Q: The target is a putative reductase from Actinomycetes, possibly a single domain of it: MISRTGRPTAGHAEGSRREPPLRLVVVVASARKGRNGGCVAQWFLEQTTGRSELEVDTVDTAVFPLPPEPHRDPDPTTVQVLSRLTPRLRRADMFVFVVPEYNRSFPASVKSLIDWHTAEWEAKPVGFVSYGGRSGGLRAVEHLGQVFTELHAVTVRNTVSFHSVEEQFDSEGRPKSPEACAVAAQNLLDQLVWWGRALRRAREESPYRGSARDIRSQMIEEPQYVR

The starting design is an 84-residue minibinder: SSSFFSPFYFPSPEERAIFDEAYRLIPPEDEEAQSLLIKAALYYRNPERLTPEDRARILEVLRALRAASASESADRLIELFEAR

Where do they meet?

A: None of these binders has been made or tested; structures and binding effects alike are predicted. The binder's second helix lays I38, K39, L42 and Y43 against a target helix bearing V79, L82, S83, T86 and P87. Further along, target R90 and R91 offer polar contacts. Binder loops reach the target's P70–D73 loop and the region around target W116.

Q: With that design as the baseline, tell me if F4Y, I26H and R49L together compromise binding.

A: Yes, predicted binding is compromised. In the binder's loops, F4 rests against target R90 and A119, I26 makes a backbone hydrogen bond to target R90, and R49 grazes target P74. The mutant has no reliable pose, so its new contacts are unknown.

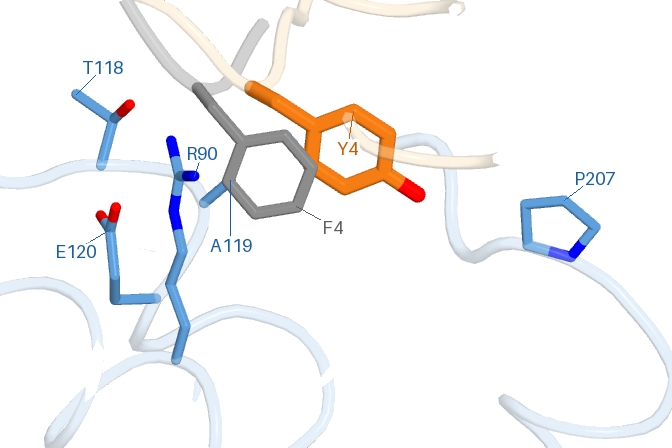
F4Y near target R90, T118 and A119, with the old side chain gray, the new one orange and target residues blue. Dashes in these pictures mark polar contacts in a single prediction; the text counts only contacts that most of the models share.

Q: Would a mutant with F8H, S35L and Y43H bind better or worse than the baseline?

A: Far worse, by prediction. Binder F8 and Y43 cover target P70 and V79 respectively, and binder S35 hydrogen-bonds to the backbone of target S83. Histidines may cover those nonpolar surfaces poorly, and a leucine side chain cannot hydrogen-bond, but there is no dependable pose to check either idea.

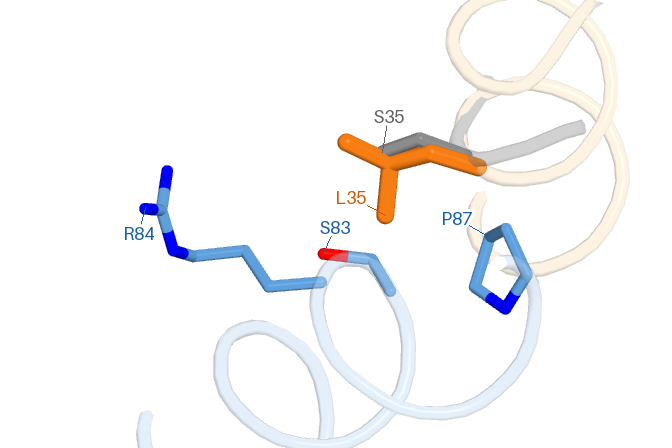
S35L, overlaid on the baseline pose, beside target S83, R84 and P87.

Q: Can I order F5Y, F8E and R49W without worrying about losing binding?

A: No, binding is expected to drop sharply. Binder F5 and R49 only brush the target, so suspicion falls on F8E, which puts a charge where a ring meets target P70. That is an inference, since the mutant cannot be placed with confidence.

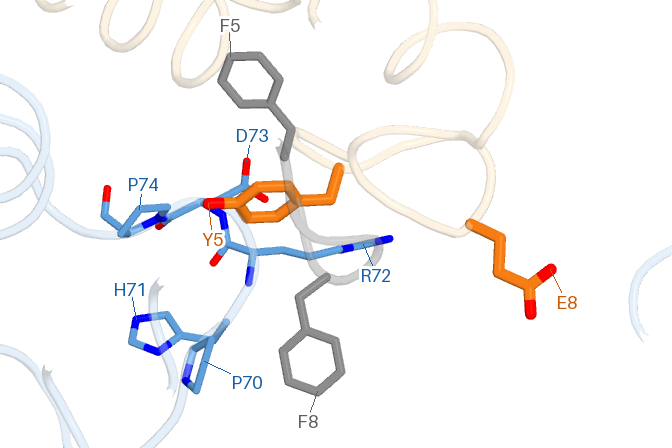
F5Y and F8E, overlaid on the baseline pose, with target P70 through P74.

Q: True or false: I26F, P28V and L42K would outperform the baseline.

A: False, the mutant is predicted to underperform badly. Binder I26 and P28 lie in a loop near target R90, while L42, in the second helix, sits against target V79 and L82. Charged lysine probably suits that greasy patch poorly, though the new pose is uncertain and the loop changes may contribute.

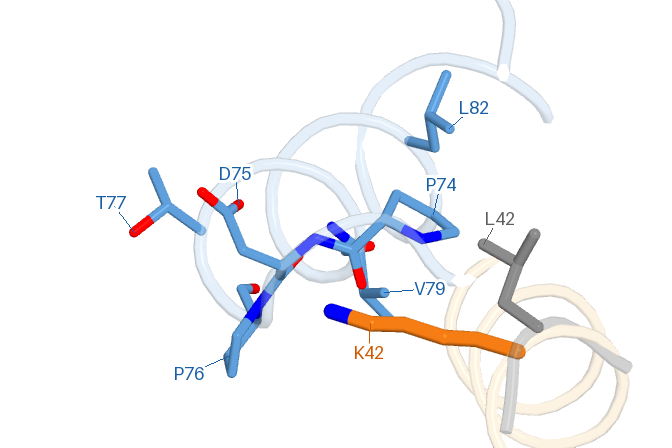
L42K, overlaid on the baseline pose, near target P74, V79 and L82.

Q: Does a mutant with Y9H, P28I and E31R bind more tightly or more loosely than the baseline?

A: Much more loosely, in the prediction. Binder Y9 contacts target H71 and W116, binder P28 makes only glancing contact, and binder E31 forms a salt bridge with target R91. Reversing that charge could turn attraction into repulsion, but no trustworthy pose emerges to show it.

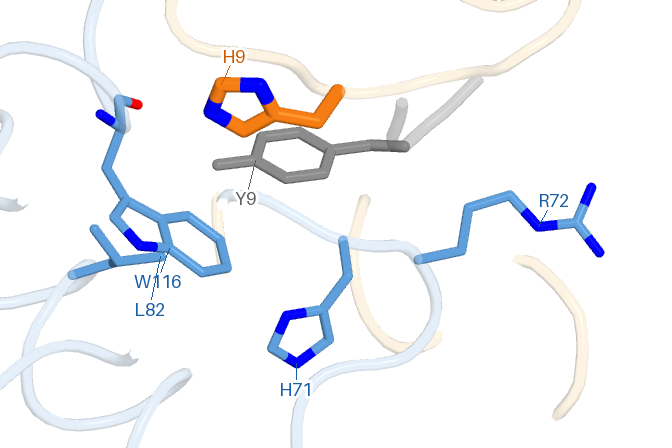
Y9H, overlaid on the baseline pose, with target H71, R72, L82 and W116.

Q: Would K39L, Y43R and R49K disrupt binding?

A: Yes, modelled binding weakens. Binder K39 lies against target V79 and S83, binder Y43 also covers that valine, and binder R49 is peripheral. Arginine may replace the ring poorly on a nonpolar surface, though the mutant's placement is unresolved. The starting design remains the baseline.

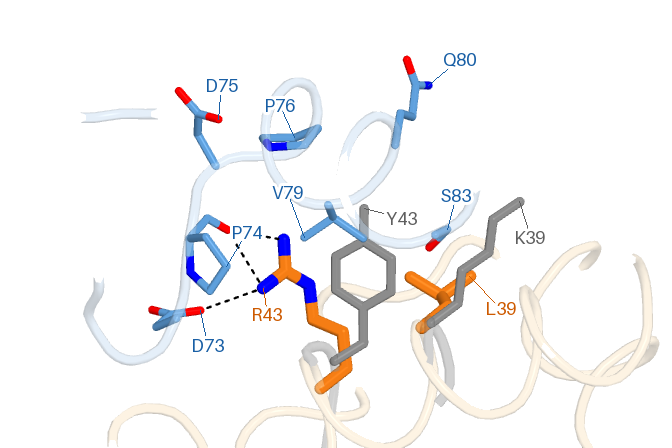
Y43R and K39L near target P74, V79, Q80 and S83.

Q: Tell me if Y9R, S35G and L42W compromise binding.

A: They don't; they greatly strengthen predicted binding, and this mutant becomes the baseline. Binder W42 keeps leucine's contacts with target V79 and L82 and also reaches target R72, P74 and W116. The broad indole ring plausibly fills space that leucine leaves open.

Binder R9 loses tyrosine's contacts, and G35 gives up the hydrogen bond to target S83. Elsewhere, binder K39 gains a hydrogen bond to target Q80, and binder Y43 gains one to the backbone of target P74. Binder R45 is no longer close to like-charged target R72, although binder N46 loses its bond to target D73. Tryptophan is a tempting explanation, but no mutant isolates it.

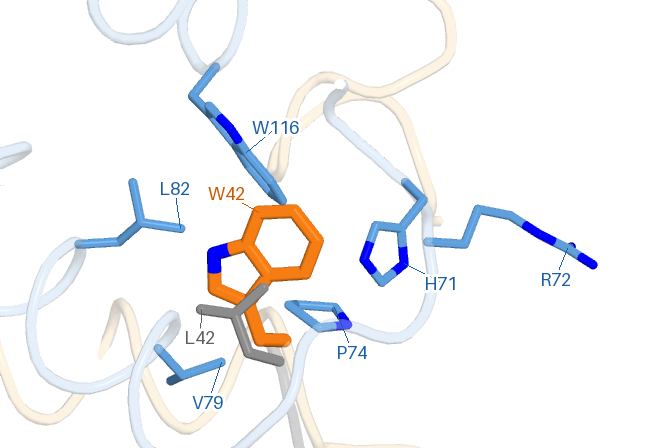
L42W among target R72, P74, V79, L82 and W116.

Q: Would a mutant with S3N, F5Y and P28Q bind the target better or worse than this baseline?

A: Neither; it is predicted to be about the same, so the changes are not kept. Binder N3 and Y5 find no lasting partner, where the old residues contribute little contact anyway. The pose shifts, binder Q28 meets target R91 more fully than proline does, and binder R49 hydrogen-bonds to the backbone of target P74, without evident benefit.

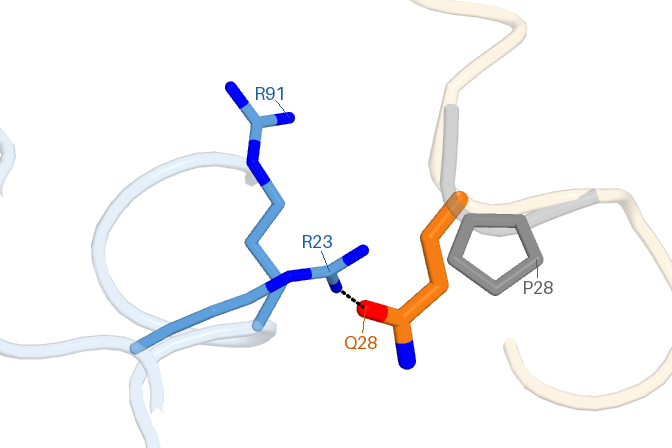
P28Q beside target R23 and R91.

Q: Can I order F5S, Y23F and I38V without risking binding?

A: Yes, binding is expected to improve, and all three join the baseline. Locally, little differs: binder S5 skims target T118, F23 in the binder's first helix leans on target R90 as tyrosine does, and binder V38 keeps isoleucine's contacts with target L82, S83, T86 and P87.

The binder resettles, however. Its R9 and R16 form salt bridges with target E120 and E122 respectively, and its S3 hydrogen-bonds to target E150. The smaller side chains may permit this fit, though their separate roles are unknown.

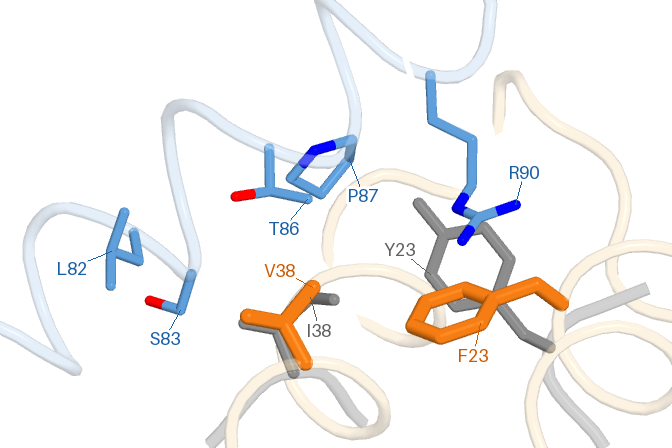
I38V and Y23F with target L82, S83, T86, P87 and R90.

Q: True or false: S1G, S2G and P28R would outperform this baseline.

A: False, the prediction has them underperforming. Binder positions 1 and 2 have no stable contact before or after. Binder R28 retains proline's contacts with target R91 and pairs with target D93, but approaches the positive target R23 and R203. Binder E29 gains a salt bridge to target R23, while binder D20 and R49 lose theirs to target R90 and D75. Repulsion and lost pairs may outweigh the gains.

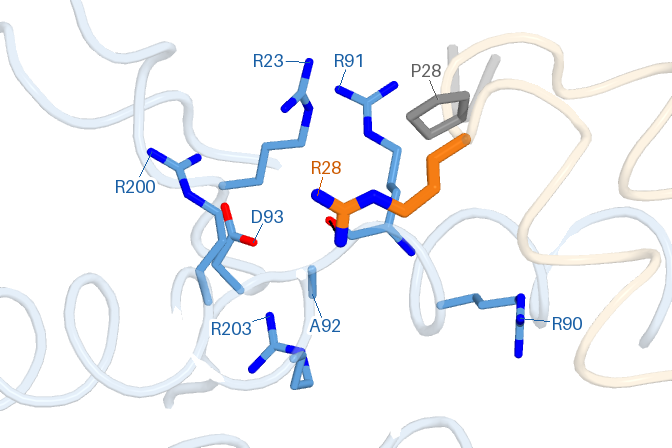
P28R among target R23, R91, D93 and R203.

Q: With R16V, F23M and Q34Y, is binding tighter or looser?

A: Far looser, as modelled. Binder V16 cannot keep arginine's salt bridge to target E122, and binder M23 trades ring packing on target R90 for a backbone hydrogen bond. Binder Y34 touches target R90 as well as P87, but the pose moves and the binder's S3, R9 and D20 lose their polar links. New packing elsewhere apparently fails to compensate.

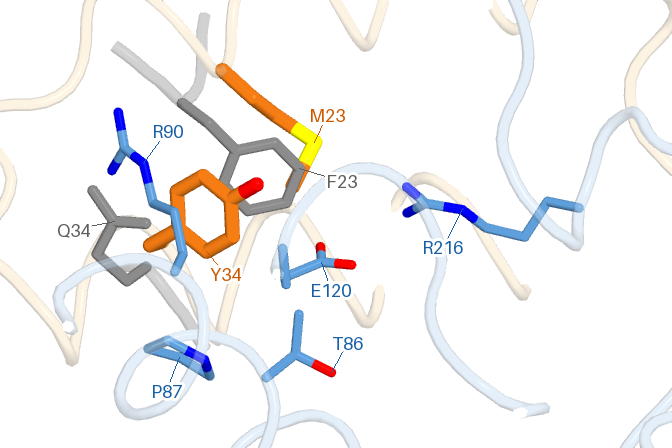
Q34Y and F23M near target T86, P87 and R90.

Q: Would P11L, I18L and P28R disrupt binding?

A: Yes, computed binding falls. Binder L11 loses proline's contact with target R72, binder position 18 stays off the interface, and R28 again nears target R23. The binder shifts, losing its links to target E120, E122 and E150. Both mutants containing P28R fare worse, which suggests an unwelcome charge without proving it.

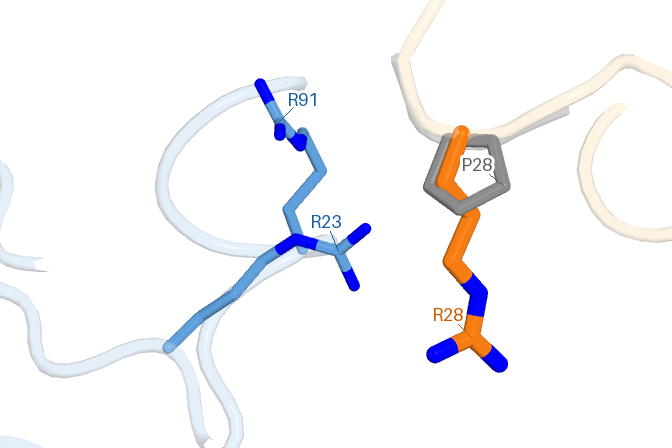
P28R beside target R23 and R91.

Q: Tell me if F8H, F23Y and K39N compromise binding.

A: Yes, severely, according to the prediction. Binder F8 lies across target P70, H71 and R72, whereas H8 holds no steady contact. Binder K39 spans target V79, Q80 and S83, but the shorter N39 only grazes the valine. The shifted pose also loses the links to target E120 and E150. Binder Y23 still meets target R90, making the other changes likelier culprits.

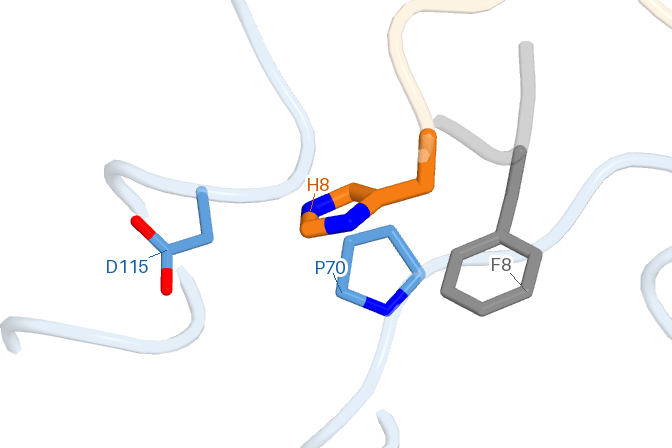
F8H, with the old binder overlaid on the new pose, near target P70 and D115.

Q: Would a mutant with F8R, K39E and R49F bind better or worse than the baseline?

A: Predicted binding is far worse. In the baseline, binder R49 forms salt bridges with target D73 and D75, which phenylalanine cannot do. The mutant also removes the binder's F8 ring and reverses the charge at its position 39. Any of these could matter, and no reliable pose distinguishes them.

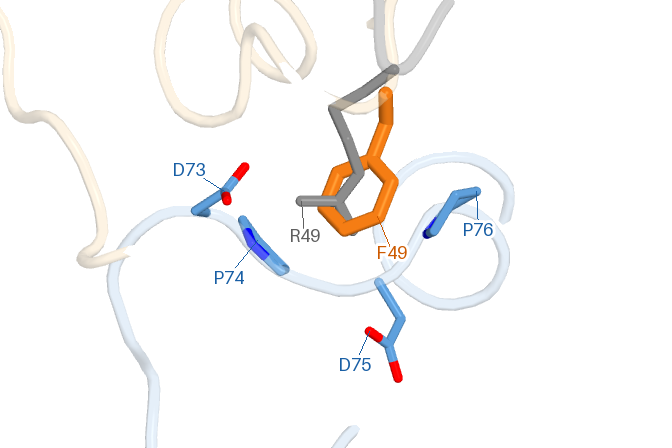
R49F, overlaid on the baseline pose, beside target D73, P74, D75 and P76.

Q: Can I order F4I, E31L and V38W and count on keeping binding?

A: No, a steep drop is predicted. Binder F4 has no consistent contact in this baseline, but E31L removes the charge that pairs with target R91. Binder V38 already sits against the target helix, where tryptophan may be too bulky. With the new pose unsettled, both explanations are tentative.

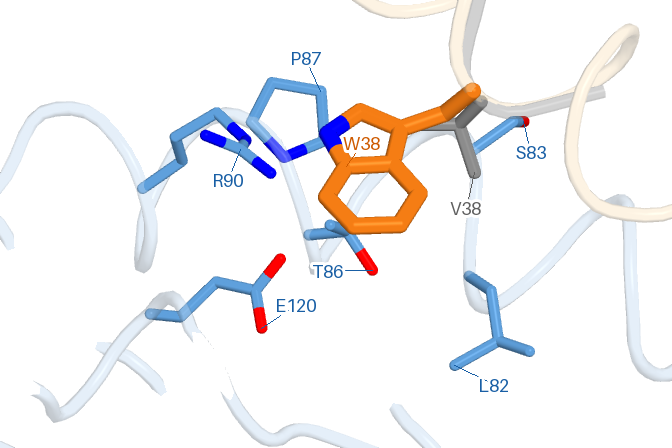
V38W, overlaid on the baseline pose, against target L82, S83, T86 and P87.

Q: Which design comes out best overall?

A: The one carrying Y9R, S35G and L42W plus F5S, Y23F and I38V. Its interface is confidently modelled, and it is predicted to bind far better than the start: SSSFSSPFRFPSPEERAIFDEAFRLIPPEDEEAQGLLVKAAWYYRNPERLTPEDRARILEVLRALRAASASESADRLIELFEAR

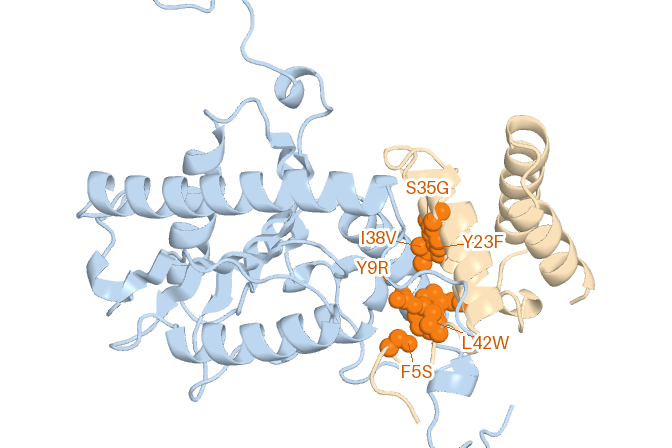
The whole final complex, with the target pale blue, the binder pale orange and side chains that differ from the start as orange spheres.

Q: What does this target want from a binder?

A: The predictions favor a nonpolar core on the binder's second helix: tryptophan at 42, reaching target P74, V79, L82 and W116, and a compact side chain at 38 against the target helix. Binder K39 and Y43 add packing and hydrogen bonds, while phenylalanines at 8 and 23 cover the target's P70 loop and R90.

Around that core they favor complementary charges: binder R9 and R16 for target E120 and E122, binder R49 for target D73 and D75, and binder D20 and E31 for target R90 and R91.

Because the changes come in groups, each preference is an inference. On the binder, the predictions argue against polar or charged replacements for F8, lysine at 42, great bulk at 38, arginine at 28 near the target's own arginines, and changes that break the surrounding salt bridges.